The target is a bacterial addiction module antidote protein of the HigA family: MSRLHNPHPGEILKLEFLDELGMSQNQLARAIGVPPNRIHAIVKGARDITADSDLRLCKFFGLSEGYFLRLQNAYDMMEAKRRIAAQVAKIKPCMAIAE

The starting binder is a nanobody (VHH) of 126 residues: EVQLVESGGGVVQPGGSLRLSCAASGFTFSYSTMYWYRQAAGIERELIASIEISGYTNYVDSVKGRFTISRDNSENTMYLQMNSLRAEDTGLYYCARRNLLRLGLVPPGGLDGYYWGQGTLVTVSS

Computed backbone of the complex, before any changes:
Amino acid sequence: MSRLHNPHPGEILKLEFLDELGMSQNQLARAIGVPPNRIHAIVKGARDITADSDLRLCKFFGLSEGYFLRLQNAYDMMEAKRRIAAQVAKIKPCMAIAE
Amino acid sequence: EVQLVESGGGVVQPGGSLRLSCAASGFTFSYSTMYWYRQAAGIERELIASIEISGYTNYVDSVKGRFTISRDNSENTMYLQMNSLRAEDTGLYYCARRNLLRLGLVPPGGLDGYYWGQGTLVTVSS
């Protein structure tokens, strides 16, 4: 059984926003005042969403601040869970045992 | 085309519960933020809840703790579980998706900035 697809925030930016608007990545970069290679890297999944990028994108698209950061967090959490779940399961909580 | 069909409205007594559904088609549901709005008679539509694709939810203060928004991406369906209903909750309930082609053409919060369903009526009366 194949794994469920875990979309990077750049995939969402391209498919849900840019393709829907018919807007190029270069047009977006100009509109939000960033170098085009930043948008290109984000869309390819090679660059994480930063707070700077989130604020600019959220202002431009009329979204709640943190929209893309929340997508980045969800992506990172799922990727990490897929890699280290067994290791995390062995960690004991930092608590004194109550008796 | 974007289509949104609400269901699950009805008449309930104060304190009762209803579960609303929104069946969606014509867009990639799993990649869209979805919204619930309501409209009481003589009042403009108000946002009451939203759910992002990340699972992040937001609620207006008047429904926090009583309403729960959720989604099932495999069924292209969004839900609103409404508990502890009050007379003030009476109104026409709409699901919505942003219309990005219209965002630059309408004021923020304008009705033309969204795709809407036809609405489902919720009446809370003793």
């Amino acid at each position: 059984m194949s794994r469920l697809h875990n979309p990077h925030p750049g995939e969402i930016l391209k498919l849900e926003f840019l393709d829907e608007l018919g807007m190029s990545q270069n047009q977006l970069a100009r509109a939000i005042g960033v170098p085009p290679n930043r948008i290109h890297a984000i869309v390819k999944g090679a660059r994480d969403i930063t707070a700077d990028s989130d604020l600019r994108l959220c202002k431009f698209f009329g979204l709640s601040e943190g929209y893309f950061l929340r997508l980045q967090n969800a992506y990172d959490m799922m990727e990490a869970k897929r890699r280290i779940a067994a290791q995390v399961a062995k960690i004991k909580p930092c608590m004194a045992i109550a008796e | 085309e974007v289509q949104l069909v609400e269901s699950g409205g009805g008449v309930v007594q104060p304190g009762g519960s209803l579960r609303l559904s929104c069946a969606a088609s014509g867009f990639t549901f799993s990649y869209s933020t979805m919204y619930w709005y309501r409209q009481a008679a003589g009042i403009e539509r108000e946002l009451i809840a939203s759910i992002e694709i990340s699972g992040y939810t937001n609620y207006v203060d008047s429904v926090k703790g009583r309403f729960t928004i959720s989604r099932d991406n495999s069924e292209n369906t969004m839900y609103l579980q409404m508990n502890s209903l009050r007379a003030e909750d009476t109104g026409l309930y709409y699901c919505a998706r942003r219309n990005l082609l219209r965002l630059g053409l309408v004021p923020p919060g304008g009705l033309d900035g969204y795709y809407w369903g036809q609405g489902t009526l919720v009446t809370v009366s003793s």

Residues are numbered sequentially along each chain, not by an antibody scheme. The site on the target is mostly helical. One part mixes the acidic Glu11, Glu16 and Glu20 with the hydrophobic Pro7, Ile12, Leu15, Phe17 and Leu21. The other runs from Phe61 through a short loop to Tyr67, Arg70 and Leu71.

In the starting design, CDR1 reaches from the target's Pro7 to Glu16 and across to Tyr67. CDR2 lies mainly against Tyr67, Arg70 and Leu71, while CDR3 meets the stretch from Glu16 to Leu21 and the backbone of Phe61 and Gly62.

Every structure and outcome here reflects a computational prediction of the interface, not a laboratory measurement. Each mutant is made from the best design so far, called the template, and compared with it.

## Mutant 1: S54G

Upon S54G, the complex is predicted to form less readily. Ser54 in CDR2 rests against the target's Arg70, and with glycine there the binder cannot be placed with confidence. Losing the side chain may remove useful packing or loosen the loop.

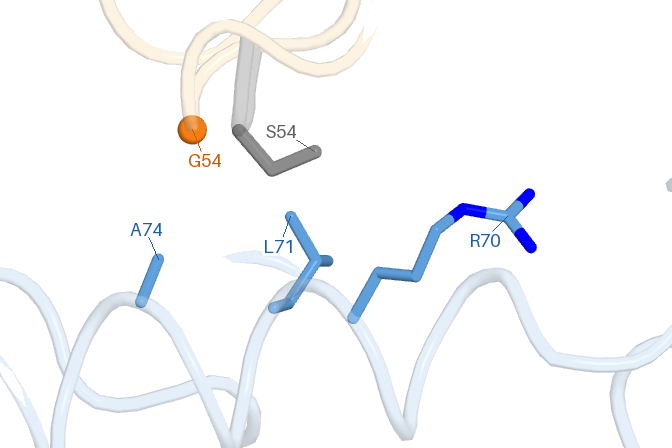
S54G, with the old side chain in gray, the new residue in orange and the target's Arg70, Leu71 and Ala74 in blue. Dashes in these pictures mark polar contacts in a single prediction; the text counts only contacts that most of the models share.

## Mutant 2: L103F

The L103F variant is expected to bind the target about as well as the template. Leu103 in CDR3 only grazes the target's Phe61, whereas phenylalanine packs against it. The fuller contact between aromatic rings brings no clear benefit, so leucine stays.

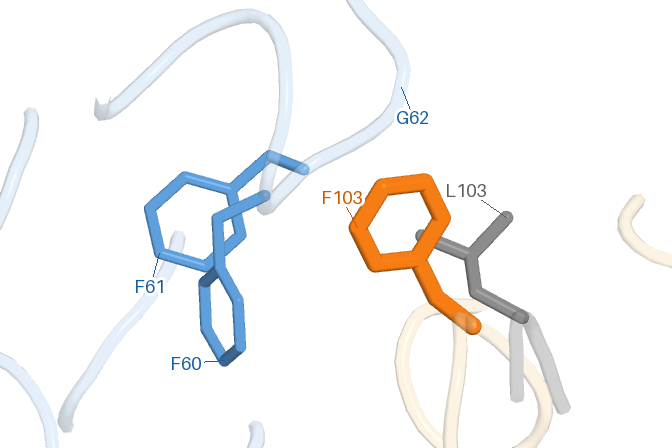
L103F beside the target's Phe60, Phe61 and Gly62.

## Mutant 3: R98K

With R98K, predicted binding stays where it was. Arg98 in CDR3 hydrogen-bonds to the target's backbone at Phe61 and Gly62. Lysine keeps only the bond to Gly62, and the binder's Leu101 comes off the target's Leu21. Another long, positively charged donor appears adequate here, but the template keeps arginine.

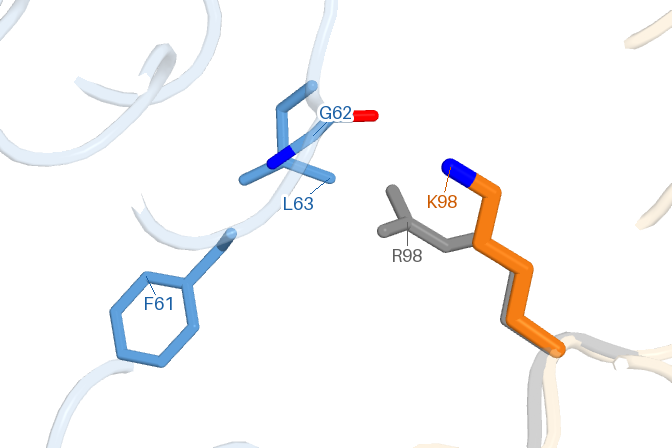
R98K with the target's Phe61, Gly62 and Leu63.

## Mutant 4: E52A

Binding is modelled for E52A, which hurts it. Glu52 in CDR2 lies against the target's Tyr67 and forms a salt bridge with Arg70. Alanine has neither the reach nor the charge to do the same. The mutant has no reliable placement, so these losses are a likely explanation only.

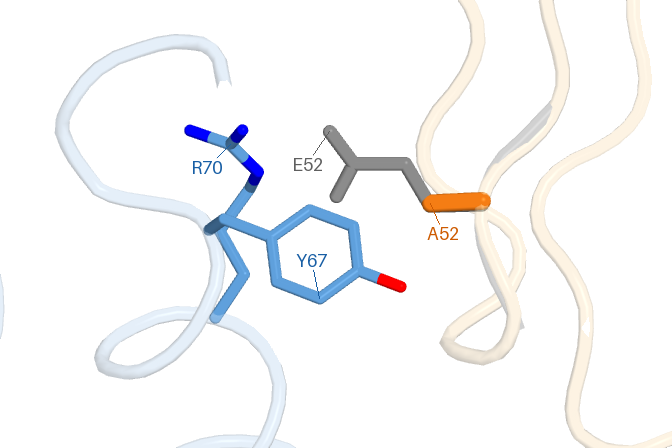
E52A, laid onto the template's pose, with the target's Tyr67 and Arg70.

## Mutant 5: E52N

Upon E52N, the complex is expected to form less readily. Again the binder's position is uncertain. Asparagine is polar, but it is neutral and shorter than glutamate, which suggests that polarity alone cannot replace the salt bridge to the target's Arg70. The starting design remains the template.

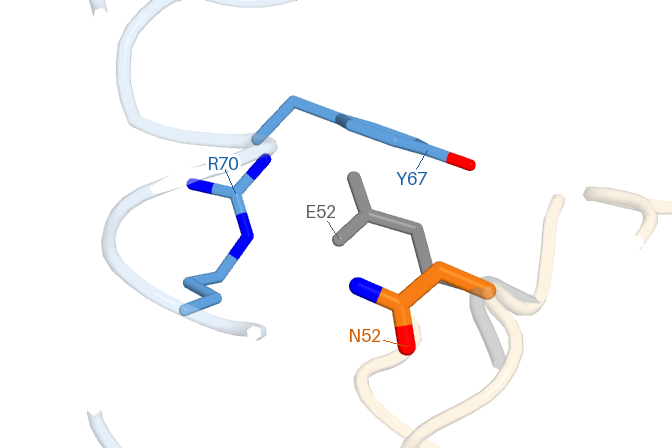
E52N, overlaid on the template's pose, near the target's Tyr67 and Arg70.

## Mutant 6: L101K

The L101K variant is predicted to bind the target better. Leu101 in CDR3 packs against the target's Leu21, while lysine just brushes Glu20. In CDR1, Tyr31 also gains packing against the target's Glu11. A positive charge may suit this acidic stretch, though no salt bridge from lysine appears and the contacts explain the gain only partly. L101K is carried forward.

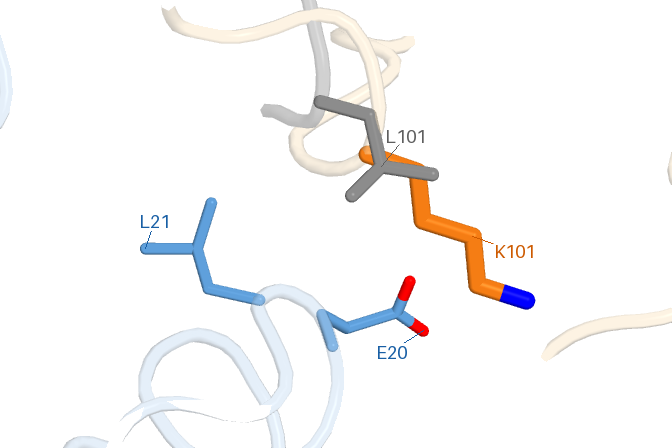
L101K next to the target's Glu20 and Leu21.

## Mutant 7: E52N with Lys101 in place

When E52N is made on the new template, predicted binding gets much worse. Glu52 still meets the target's Tyr67 and Arg70 in the template, and the asparagine mutant again has no dependable placement. Whatever Lys101 adds in CDR3 does not seem to cover for this loss in CDR2.

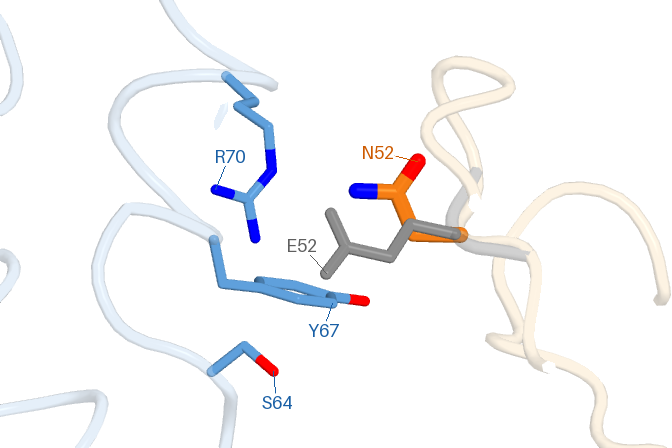
E52N, laid onto the Lys101 template's pose, with the target's Ser64, Tyr67 and Arg70.

## Mutant 8: Y56S

Modelled binding suffers with Y56S. Tyr56 in CDR2 lies against the target's Arg70, and the serine mutant cannot be positioned confidently. Serine probably offers too little surface to support the long arginine side chain. Tyrosine stays.

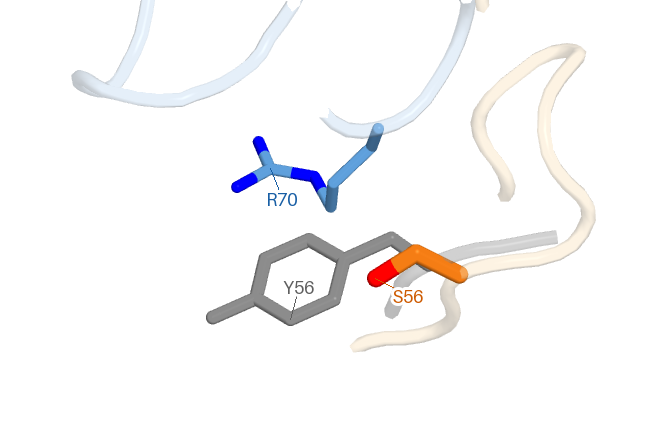
Y56S beside the target's Arg70.

## Mutant 9: G104M

Upon G104M, the complex is predicted to form more readily. Gly104 in CDR3 makes no consistent contact with the target. Methionine lightly touches the target's Leu21, and the binder's Lys101 now packs against the target's Glu20. The new side chain may add some hydrophobic cover or help to position the loop. G104M joins L101K in the template.

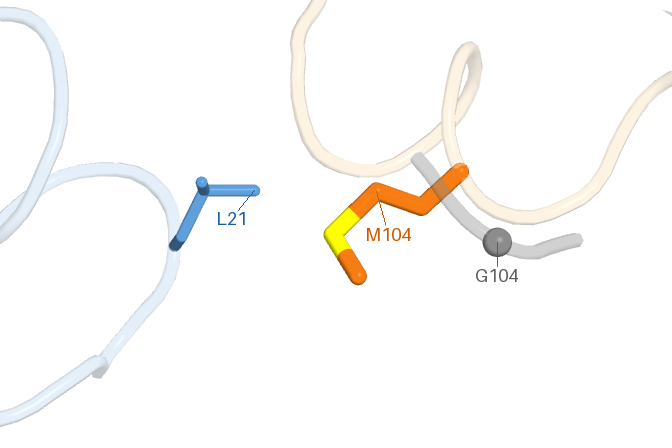
G104M near the target's Leu21.

## Mutant 10: I53P

The I53P variant is predicted to bind the target far better. Ile53 in CDR2 contacts the target's Ile12 and Leu71. Proline keeps Leu71 and trades Ile12 for Tyr67, while the binder's Ser54 also settles against Leu71.

Proline restricts the backbone, and its ring sits well against aromatic side chains. It may therefore hold CDR2 in a shape that fits this helix. The template now carries I53P+L101K+G104M.

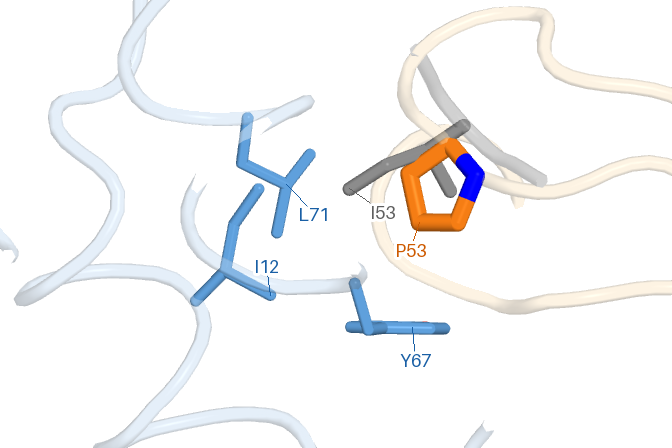
I53P among the target's Ile12, Tyr67 and Leu71.

## Mutant 11: Y56T

With Y56T, computed binding is about unchanged. Threonine packs against the target's Arg70 as tyrosine does, although the binder's Met104 loses contact with the target's Leu21. An aromatic ring thus seems unnecessary. Threonine's extra methyl group may supply what serine lacks, but those two edits are made on different templates. Tyr56 is retained.

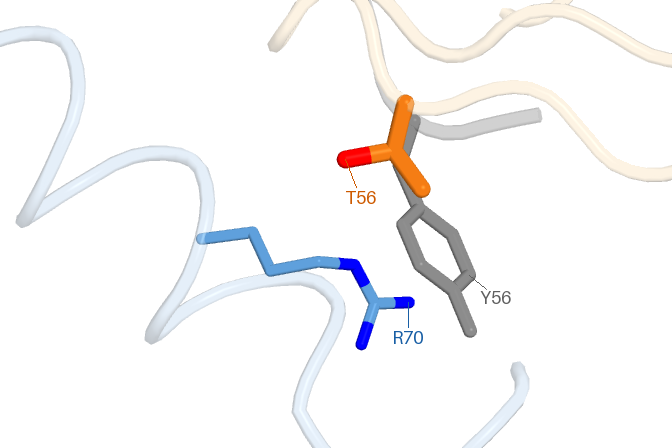
Y56T with the target's Arg70.

## Mutant 12: L100R

Binding is modelled for L100R, which neither helps nor hurts it. Leu100 in CDR3 sits against the target's Phe17, Glu20 and Leu21. Arginine preserves that packing, and adds salt bridges to Glu16 and Glu20 and a hydrogen bond from its backbone to Glu20. Meanwhile, the binder's Arg98 loses its bond to the target's Phe61 backbone. That loss, or the cost of stripping water from charged groups, may offset the gains. Leucine stays.

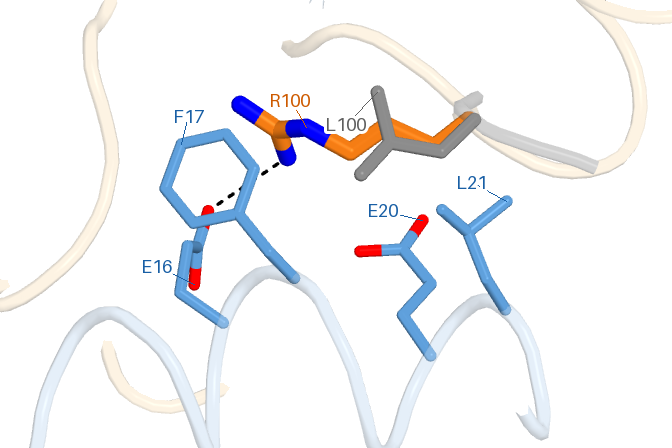
L100R with the target's Glu16, Phe17, Glu20 and Leu21.

## Mutant 13: R97F

Upon R97F, the complex is expected to form less readily. Arg97 in CDR3 forms salt bridges with the target's Glu16 and Glu20, whereas phenylalanine finds no lasting contact. The binder also loses the bond from Arg98 to the target's Phe61 backbone and the packing of Leu100 on the target's Glu20. A new contact between binder Ser74 and target Leu4 does not compensate. The charge pairing probably helps to anchor CDR3, and Arg97 is kept.

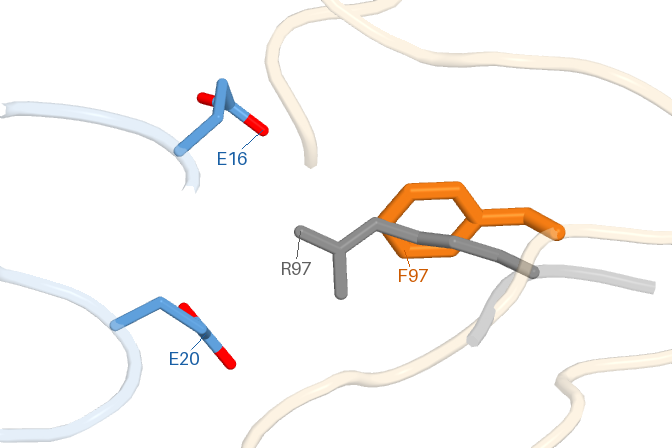
R97F near the target's Glu16 and Glu20.

## Mutant 14: P53Y

The P53Y variant is predicted to bind the target worse. Tyrosine keeps the contact with the target's Leu71 and reaches Pro7 and Ile12, but leaves Tyr67. The binder's Ser54 and Met104 also come away from the target's Leu71 and Leu21, respectively. Isoleucine and tyrosine both touch Ile12 and both trail proline, so loop shape or contact with Tyr67 seems to matter more than bulk.

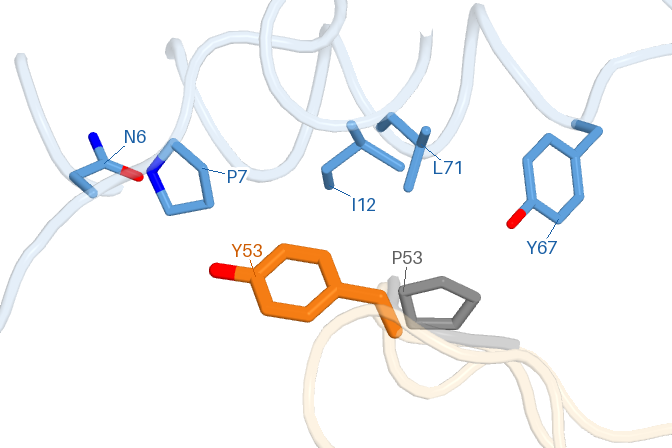
P53Y among the target's Pro7, Ile12, Tyr67 and Leu71.

## Mutant 15: E52L

When it comes to E52L, predicted binding gets far worse. Leucine packs against the target's Tyr67 and Arg70 but cannot form glutamate's salt bridge. Its CDR2 neighbours change too: Pro53 trades the target's Tyr67 for Ile12, and Ser54 loses Arg70 and Leu71. Taken with the alanine and asparagine mutants, this points to the negative charge as what position 52 needs.

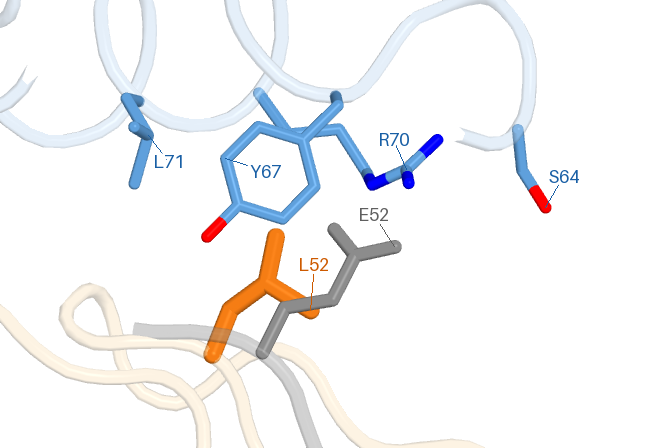
E52L with the target's Ser64, Tyr67, Arg70 and Leu71.

## Mutant 16: L100Y

L100Y neither helps nor hurts modelled binding. Like leucine, tyrosine covers the target's Phe17, Glu20 and Leu21. Its backbone gains a hydrogen bond to Glu20, while the binder's Met104 loses contact with Leu21. Leucine, arginine and tyrosine all share the same packing partners, which may be why they fare alike. The template is unchanged.

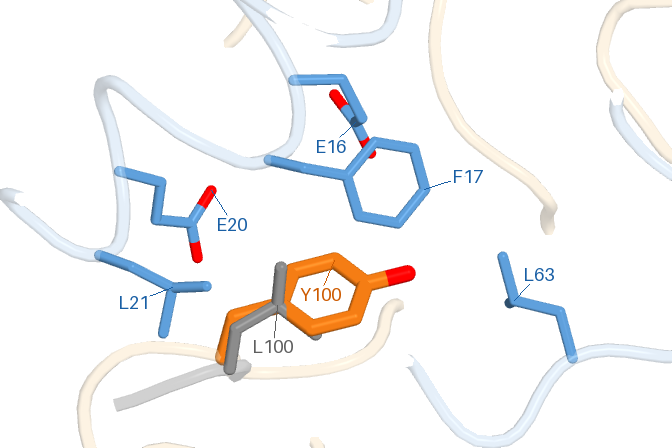
L100Y with the target's Glu16, Phe17, Glu20, Leu21 and Leu63.

## Mutant 17: Y56W

Upon Y56W, the complex is predicted to form about as readily. Tryptophan rests on the target's Arg70 just as tyrosine does, and its larger ring finds no new partner. Extra size appears to add nothing here, so Tyr56 stays.

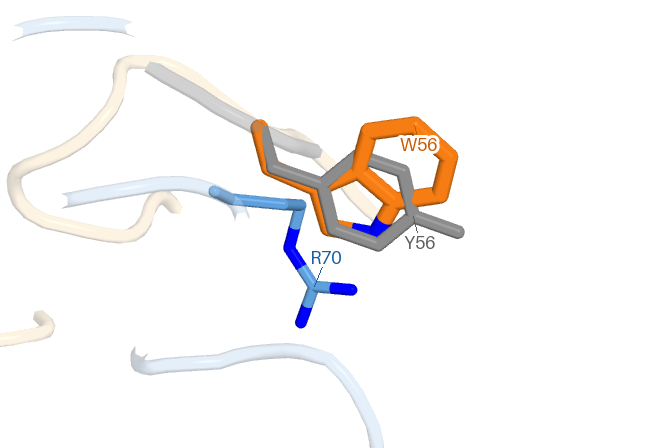
Y56W beside the target's Arg70.

## The best design and what the target wants

The best design is I53P+L101K+G104M, which has a confidently modelled interface and is predicted to bind far better than the start: EVQLVESGGGVVQPGGSLRLSCAASGFTFSYSTMYWYRQAAGIERELIASIEPSGYTNYVDSVKGRFTISRDNSENTMYLQMNSLRAEDTGLYYCARRNLKRLMLVPPGGLDGYYWGQGTLVTVSS

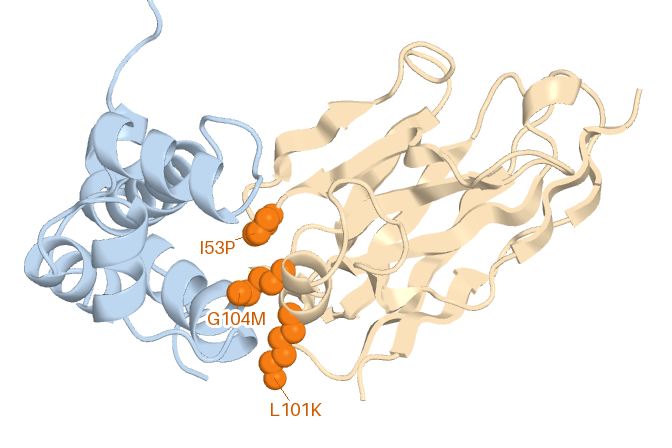
The whole final complex, with the target in pale blue, the binder in pale orange and the side chains that differ from the start as orange spheres.

Against the target's Tyr67, Arg70 and Leu71, the predictions favor a CDR2 with glutamate at 52 to pair with Arg70 and proline at 53 to fit against Tyr67 and Leu71. Serine is preferred to glycine at 54. Position 56 seems to need enough side chain to lie against Arg70, and threonine, tyrosine and tryptophan all serve.

Against the target's acidic helix, they favor a CDR3 with arginine at 97 to bridge Glu16 and Glu20. Position 98 accepts arginine or lysine as a donor to the target's backbone, and position 100 accepts leucine, arginine or tyrosine over Phe17, Glu20 and Leu21. Lysine at 101 and methionine at 104 are favored, and both touch the target's Leu21 in the final model, though their contacts vary between mutants.

In CDR1, Tyr31, Ser32 and Thr33 hydrogen-bond to the target's Glu11, Glu16 and Tyr67, respectively, and Thr28 and Tyr31 add packing around the target's Leu15. No mutant alters this loop, so its preferences remain open.

The predictions argue most strongly against a neutral residue at binder position 52. They also disfavor phenylalanine at 97, isoleucine or tyrosine in place of Pro53, glycine at 54 and serine at 56. Added contacts at 100 or 103 should not be taken on their own as a sign of better predicted binding.